Client: The target is a protein tyrosine phosphatase from Gammaproteobacteria: MAPAIKVLFLCTHNACRSILAEAIGRDLLIKLEDVTSAKWQFASAGSAPAGVVHPQTLLQLAHRGYSTEGLSSKNWDVMADFTPDLVITVCDSAAGETCPLWLGHTLKLHWGLPDPTSTDPADMDAQFSSVIGTLEKRITALISLPLSAGIDAQKVSLQSIASQFPLT

The starting design is an 87-residue minibinder: QKLPSLAEAFIKFFNLRDKLPEAAEVIREILDLLMLPKSERSEAAYEALKERQEKFRELAKKYPDNKELQEVKEIIERQIEKFEKSR

The predicted pose of the binder on its target:
Amino acid sequence: MAPAIKVLFLCTHNACRSILAEAIGRDLLIKLEDVTSAKWQFASAGSAPAGVVHPQTLLQLAHRGYSTEGLSSKNWDVMADFTPDLVITVCDSAAGETCPLWLGHTLKLHWGLPDPTSTDPADMDAQFSSVIGTLEKRITALISLPLSAGIDAQKVSLQSIASQFPLT
Amino acid sequence: QKLPSLAEAFIKFFNLRDKLPEAAEVIREILDLLMLPKSERSEAAYEALKERQEKFRELAKKYPDNKELQEVKEIIERQIEKFEKSR
Repeated sequence: MAPAIKVLFLCTHNACRSILAEAIGRDLLIKLEDVTSAKWQFASAGSAPAGVVHPQTLLQLAHRGYSTEGLSSKNWDVMADFTPDLVITVCDSAAGETCPLWLGHTLKLHWGLPDPTSTDPADMDAQFSSVIGTLEKRITALISLPLSAGIDAQKVSLQSIASQFPLT
Repeated sequence: QKLPSLAEAFIKFFNLRDKLPEAAEVIREILDLLMLPKSERSEAAYEALKERQEKFRELAKKYPDNKELQEVKEIIERQIEKFEKSR
């Protein structure tokens, strides 16, 4: 049995966007089990974690039927034994947010997204819907790639996911 | 890099969910049935799939110019055919 491909979603606080990505990824692995040729494992962490998952993150996930079990805000240092094959940052570098840099020899992708918890309350639900929908499409594409020959064989395809599925 | 057909269908469902919620709901119901493991594919599941297929065909007629809806319809029709042949 081939080992799982391990993905670490990373942002500064590990309270919203990286948590959303982890939760969505776990659910889509169940739903798309028959269409992926690889085993996957998702986790998330932060470089300066908030220590708590934002209440709106949990509410928005639950509202859409995603499990919130096992989600926590944690420092990337406790993820040393995870040994990710792929690190994906989700901070909004285009808006000037400083993204954490994972120091391992690991393929790194950037899926920049706005922080919905910093959005005005009147627009927050729409921003969560946009971010979640974008993550759903990107993660579906990710887990559906033929990665049985390793992630380096698909580096160009991996690097193109964000531009194929931009924030809408 | 071509995605598997069911993955394309899920992506189109995500795109349609806010634009055509009635059609997207039927697509979601069909996809849930198509993803049933073989041990759960009862006669009731095949009947439910046929019922939803007919409902989806009627909904798709309302939006003949929606390219994404017509593309997911083609995917779903082929996947249902495969599902029924695998009994």

Where do they meet?

Consultant: On a largely helical patch. The binder's first helix lays Leu6, Phe10, Ile11 and Phe14 across target Leu32, Val35, Glu136, Lys137, Thr140 and Phe165, while its Asn15 and Arg17 make polar contacts. Its opening loop and second helix also touch the target. All structures here are computed, and every effect on binding is judged from a modelled interface rather than measured.

Client: In the binder, Pro4 rests on target Ser144, and Met35 on target Leu32 and Asp34. What do Pro4Asn and Met35Phe do?

Consultant: That design is predicted to bind far worse, with no reliable placement on the target. Losing proline may loosen the loop, or the rigid phenyl ring may fit poorly where methionine could bend.

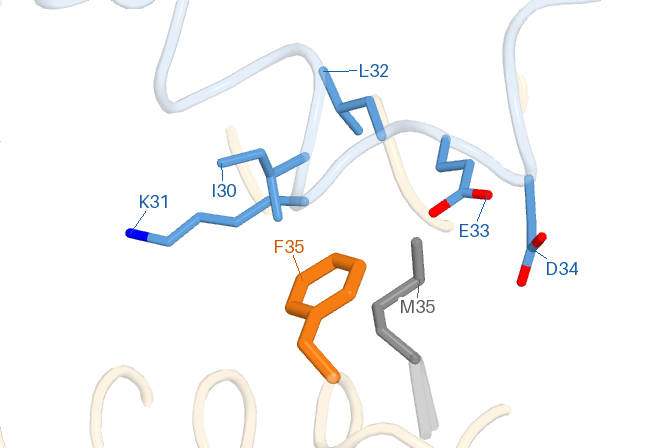
Met35Phe beside target Leu32 and Asp34, with the old side chain gray, the new one orange and target residues blue. Here and below, any dashes link polar atoms that lie close in one sampled model; only those that persist from model to model count as bonds in the text.

Client: What about Phe10Lys with Ser86Glu? Phe10 touches target Leu32, while Ser86, in the fourth helix, has no lasting contact.

Consultant: The pair is expected to help, and becomes the running best. Lys10 still meets target Leu32, probably through its hydrocarbon stem, and Glu86 stays off the target. A ring seems unnecessary at position 10, though neither swap can take the credit alone.

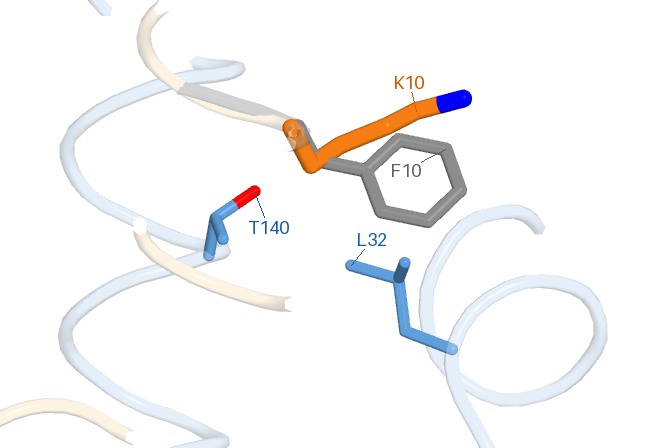
Phe10Lys near target Leu32 and Thr140.

Client: Binder Leu3 sits against target Ala141, and Phe14 against target Glu136 and Lys137. How do Leu3Val and Phe14Gln fare?

Consultant: Predicted binding is much worse, and no convincing complex forms. The ring may cover the carbon stems of those charged residues better than polar glutamine can, and valine also shortens the loop's reach.

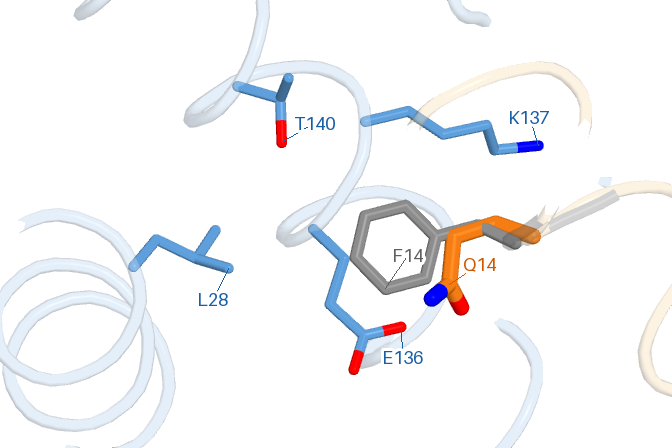
Phe14Gln overlaid on the earlier pose, with target Leu28, Glu136, Lys137 and Thr140.

Client: And Lys10Met with Met35Leu? Both old residues lean on target Leu32 in the running best.

Consultant: This design is predicted to bind better, so both swaps carry forward. Leu35 keeps the contact with target Leu32, while Met10 only grazes that residue and Thr140. Branched leucine may suit this nonpolar spot, but its effect isn't isolated.

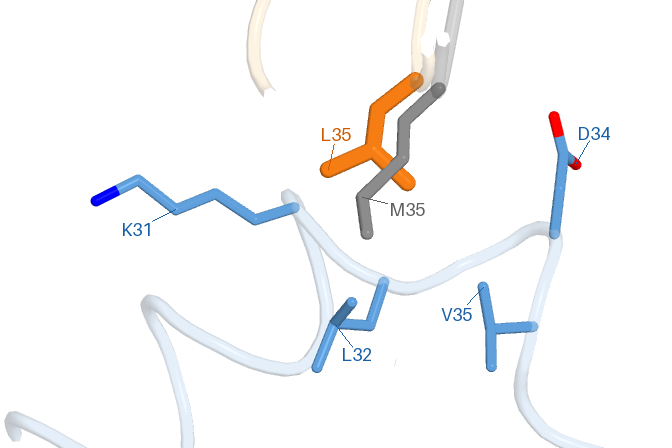
Met35Leu beside target Lys31, Leu32, Asp34 and Val35.

Client: Binder Asn15 hydrogen-bonds to target Lys137, and Val72, in the fourth helix, has no steady target partner. What happens with Asn15Asp and Val72Ala?

Consultant: They are expected to hurt badly. Asp15 forms a salt bridge with target Lys137, so the contacts don't readily explain it. Stripping water from a charge can cost more than pairing repays, or the smaller Ala72 may weaken the binder's fold.

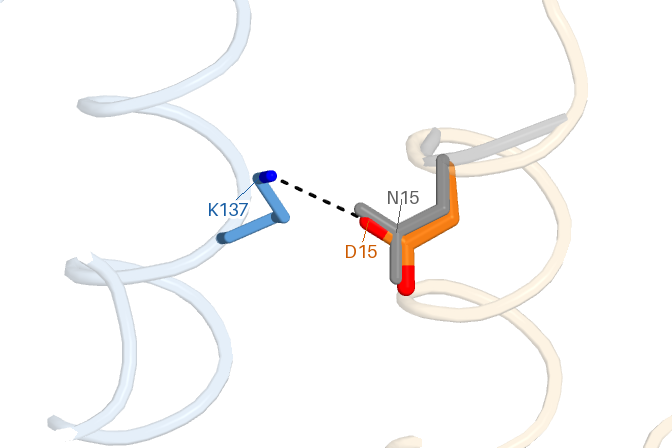
Asn15Asp next to target Lys137.

Client: Suppose the first helix takes Ser5Pro and Met10Lys. Ser5 makes no regular contact, and Met10 brushes target Leu32 and Thr140.

Consultant: Predicted binding is about unchanged, and the running best stays. Pro5 finds no partner, and Lys10 just skims target Leu32. Position 10 seems to accept either flexible chain, and proline is often tolerated at the start of a helix.

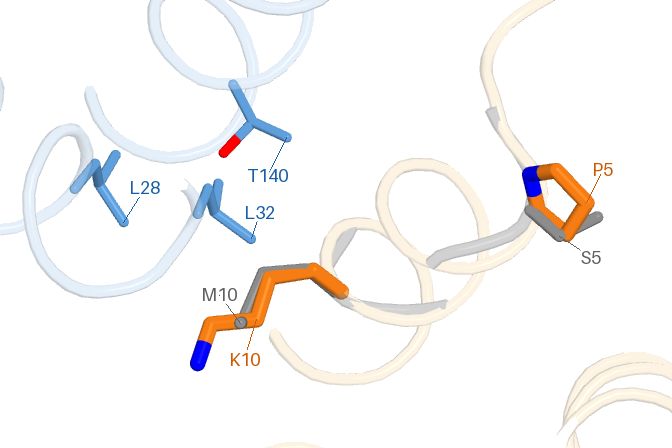
Met10Lys and Ser5Pro, with target Leu28, Leu32 and Thr140.

Client: What of Glu8Gln in the first helix and Asn66Asp in a loop? Neither old residue holds on to the target.

Consultant: The prediction is essentially level, so neither is kept. The new residues also stay clear of the interface, which may be why these similarly sized replacements matter little.

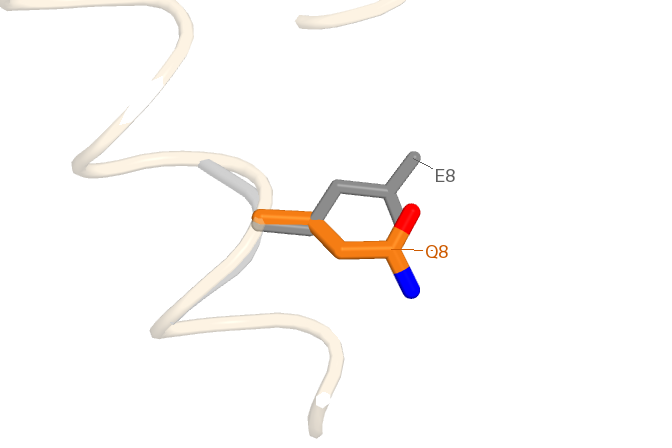
Glu8Gln, with no target residue close enough to draw.

Client: Binder Lys12, in the first helix, and Glu54, in the third, also lack steady target contacts. How about Lys12Asn with Glu54Lys?

Consultant: That design is predicted to bind much worse. Neither replacement engages the target, so contacts offer no explanation. Asparagine is a poorer helix former, and the charge reversal might upset the binder internally.

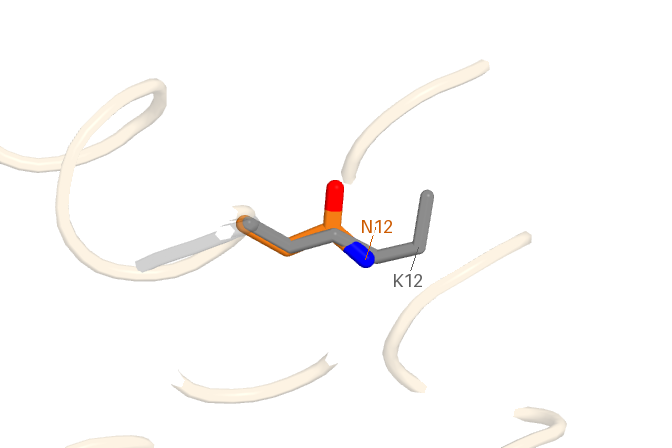
Lys12Asn, with no target residue in drawing range.

Client: And if Lys12Asn comes with Phe13Tyr? Neighbouring Phe13 has no consistent target contact either.

Consultant: The pair is expected to hurt, though less severely. Both positions remain off the target, while binder Phe14 picks up target Leu28. The first helix may shift. Lys12Asn is common to both losses, but never appears alone.

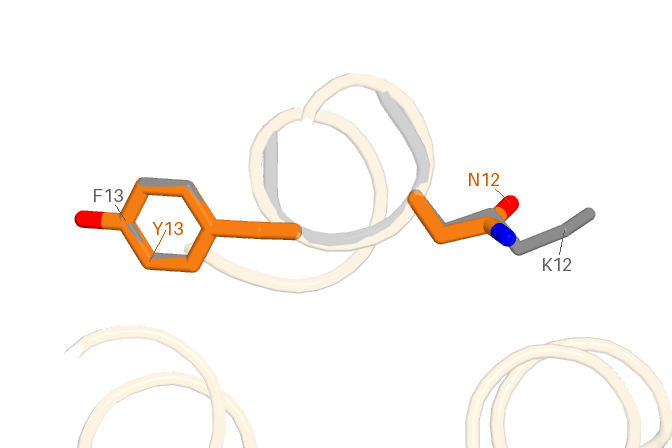
Lys12Asn and Phe13Tyr, with no target residue near enough to show.

Client: In the running best, Pro4 touches target Val35 and Ser144, and Phe14 covers target Glu136 and Lys137. What follows from Pro4Asp and Phe14Ser?

Consultant: A large drop in predicted binding, with no dependable docking. Two nonpolar contacts become polar at once, and serine is probably too small to stand in for the ring.

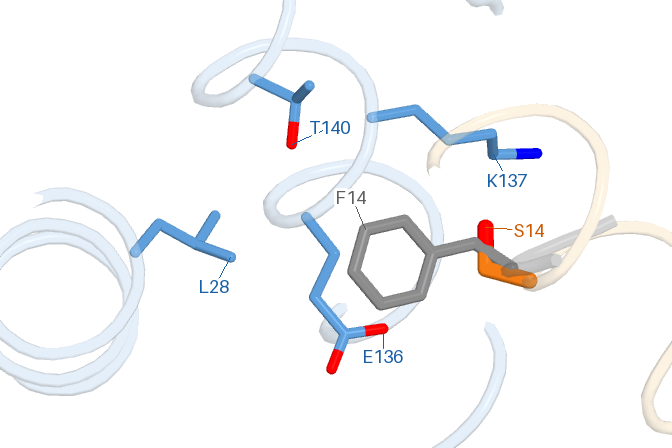
Phe14Ser overlaid on the earlier pose, with target Leu28, Glu136, Lys137 and Thr140.

Client: Consider Ala7Val with Ile11Val. Ala7 lightly touches target Val35, Thr140 and Ser144, while Ile11 nestles against target Lys137, Thr140 and Phe165.

Consultant: These small swaps are expected to hurt greatly. Val7 presses on target Ser144, Val11 loses target Thr140, and binder Leu3 and Pro4 let go of target Ala141 and Ser144. Extra bulk at position 7 may lift the loop, while the shorter Val11 may leave a gap.

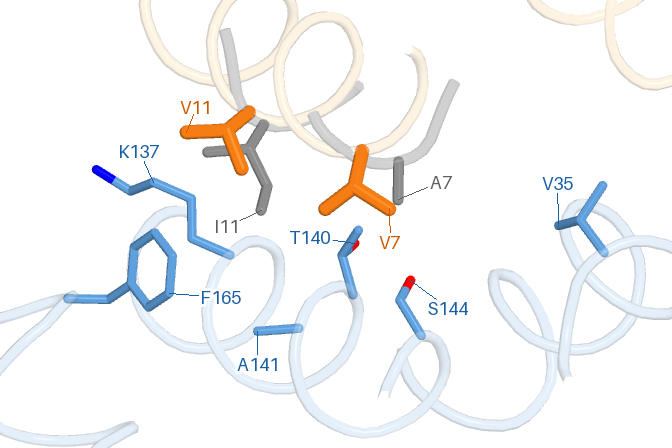
Ile11Val and Ala7Val among target Val35, Lys137, Thr140, Ala141, Ser144 and Phe165.

Client: What about Ile11Met with Arg17Val? Ile11 has those same partners, and Arg17 makes a salt bridge with target Glu136.

Consultant: Binding is predicted to be far worse, and the binder's position becomes uncertain. Valine cannot supply the charge pairing, and flexible methionine may fill isoleucine's place poorly.

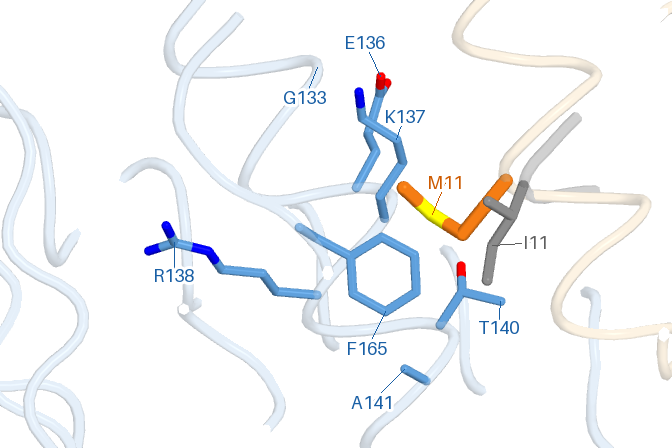
Ile11Met overlaid on the earlier pose, near target Glu136, Lys137, Thr140 and Phe165.

Client: How do Pro4Leu and Ile11Glu compare? Pro4 lies on target Val35 and Ser144, and Ile11 on target Lys137, Thr140 and Phe165.

Consultant: They fall far below the running best in predicted binding, with no trustworthy bound arrangement. Despite target Lys137 nearby, glutamate probably sits badly against the ring of Phe165. Leucine also gives up proline's restraint on the loop.

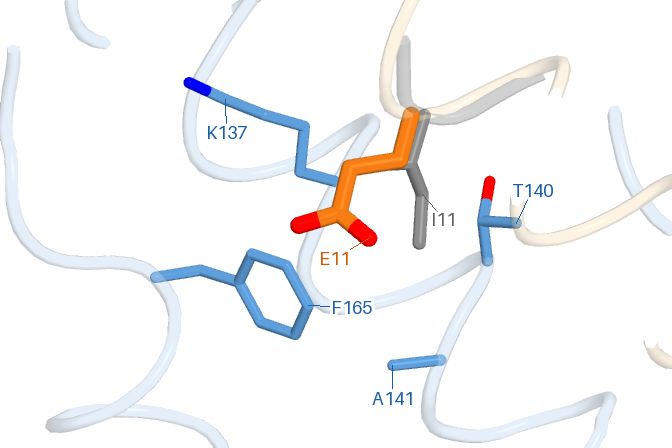
Ile11Glu overlaid on the earlier pose, with target Lys137, Thr140, Ala141 and Phe165.

Client: Binder Leu3 meets target Ala141, and Ala7 grazes target Val35, Thr140 and Ser144. What do Leu3Tyr and Ala7Met bring?

Consultant: A design predicted to bind far worse. Tyr3 touches target Ala141 and Ser144 and hydrogen-bonds to Gln164, while Met7 spreads over target Leu32, Val35, Thr36, Thr140 and Ser144. Binder Phe14 gains target Leu28, but Pro4 loses target Ser144. As with valine, bulk at position 7 may wedge the binder out of its seat, so added contacts need not mean a better fit.

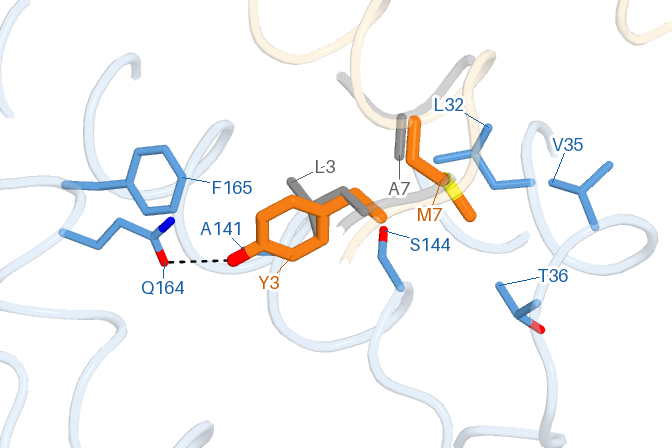
Ala7Met and Leu3Tyr among target Leu32, Val35, Thr36, Ala141, Ser144 and Gln164.

Client: And Phe14Asn with Asp18Gln? Phe14 lies across target Glu136 and Lys137, and Asp18 only just reaches target Ser129.

Consultant: The swaps are expected to hurt severely, leaving no clear binding geometry. Losing the ring is the likelier cause, given how little Asp18 touches, although the two aren't separated.

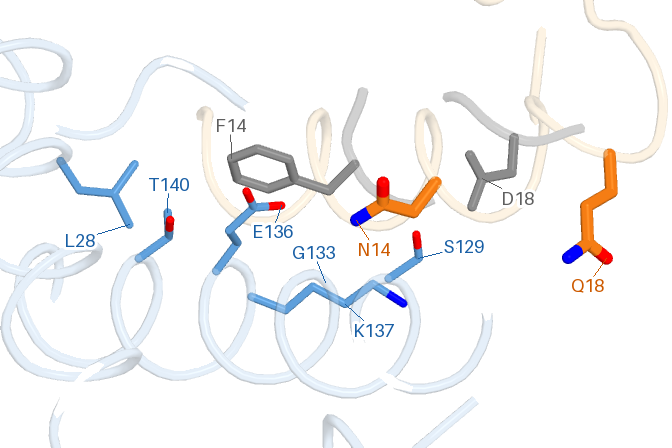
Phe14Asn and Asp18Gln near target Ser129, Gly133, Glu136 and Lys137.

Client: What if Ile11Tyr joins Asn15Phe? Ile11 contacts target Lys137, Thr140 and Phe165, and Asn15 hydrogen-bonds to that same lysine.

Consultant: Predicted binding falls sharply, and the binder finds no settled position. Tyrosine may be too large for isoleucine's spot, and a phenylalanine side chain cannot make that hydrogen bond.

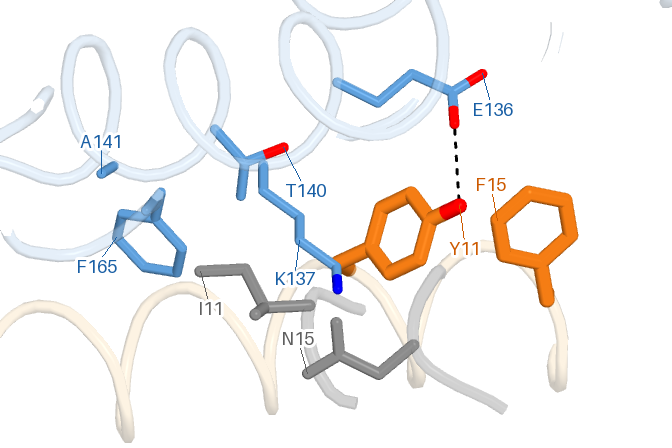
Ile11Tyr and Asn15Phe near target Glu136, Lys137, Thr140 and Phe165.

Client: How does Leu3Val do alongside Phe14Ala? Leu3 rests on target Ala141, and Phe14 on target Glu136 and Lys137.

Consultant: It is predicted to bind far worse, without a credible complex. Alanine is nonpolar and favors helices, which suggests position 14 needs size as well, though Leu3Val may share the blame.

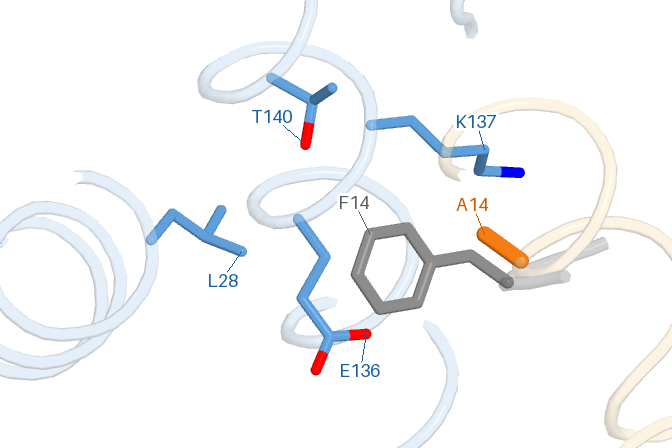
Phe14Ala overlaid on the earlier pose, with target Leu28, Glu136, Lys137 and Thr140.

Client: Which design comes out best overall?

Consultant: The one carrying Phe10Met, Met35Leu and Ser86Glu relative to the start. It is predicted to bind far better than the starting design, with a confidently modelled interface: QKLPSLAEAMIKFFNLRDKLPEAAEVIREILDLLLLPKSERSEAAYEALKERQEKFRELAKKYPDNKELQEVKEIIERQIEKFEKER

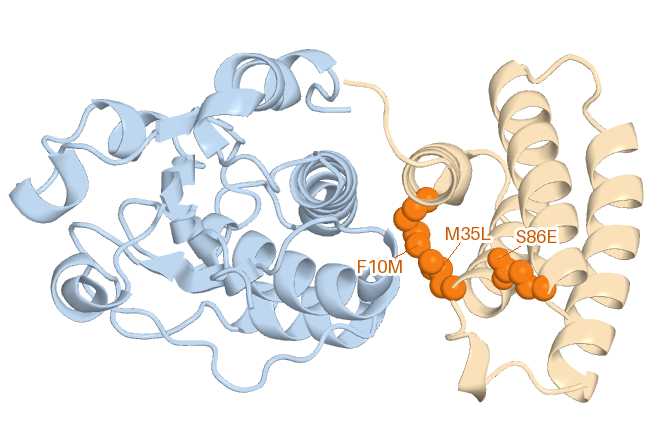
The final complex, with the target pale blue, the binder pale orange and side chains that differ from the start as orange spheres.

Client: So what does this target want from a binder?

Consultant: The predictions favor a branched nonpolar Ile11 against target Lys137, Thr140 and Phe165, and a large Phe14 ring across target Glu136 and Lys137. Beside them, neutral Asn15 hydrogen-bonds to target Lys137, and positive Arg17 pairs with target Glu136. Nonpolar contacts extend the interface: Leu3 on target Ala141, Pro4 on target Val35 and Ser144, Leu6 on target Val35, and Leu35 on target Leu32. Binder position 10 appears to accept methionine or lysine.

They disfavor enlarging binder Ala7, replacing Pro4 or Ile11, and making position 14 small or polar. Swaps off the interface, such as Lys12Asn, also call for caution. Since the swaps all come in pairs, each single-position preference remains an inference.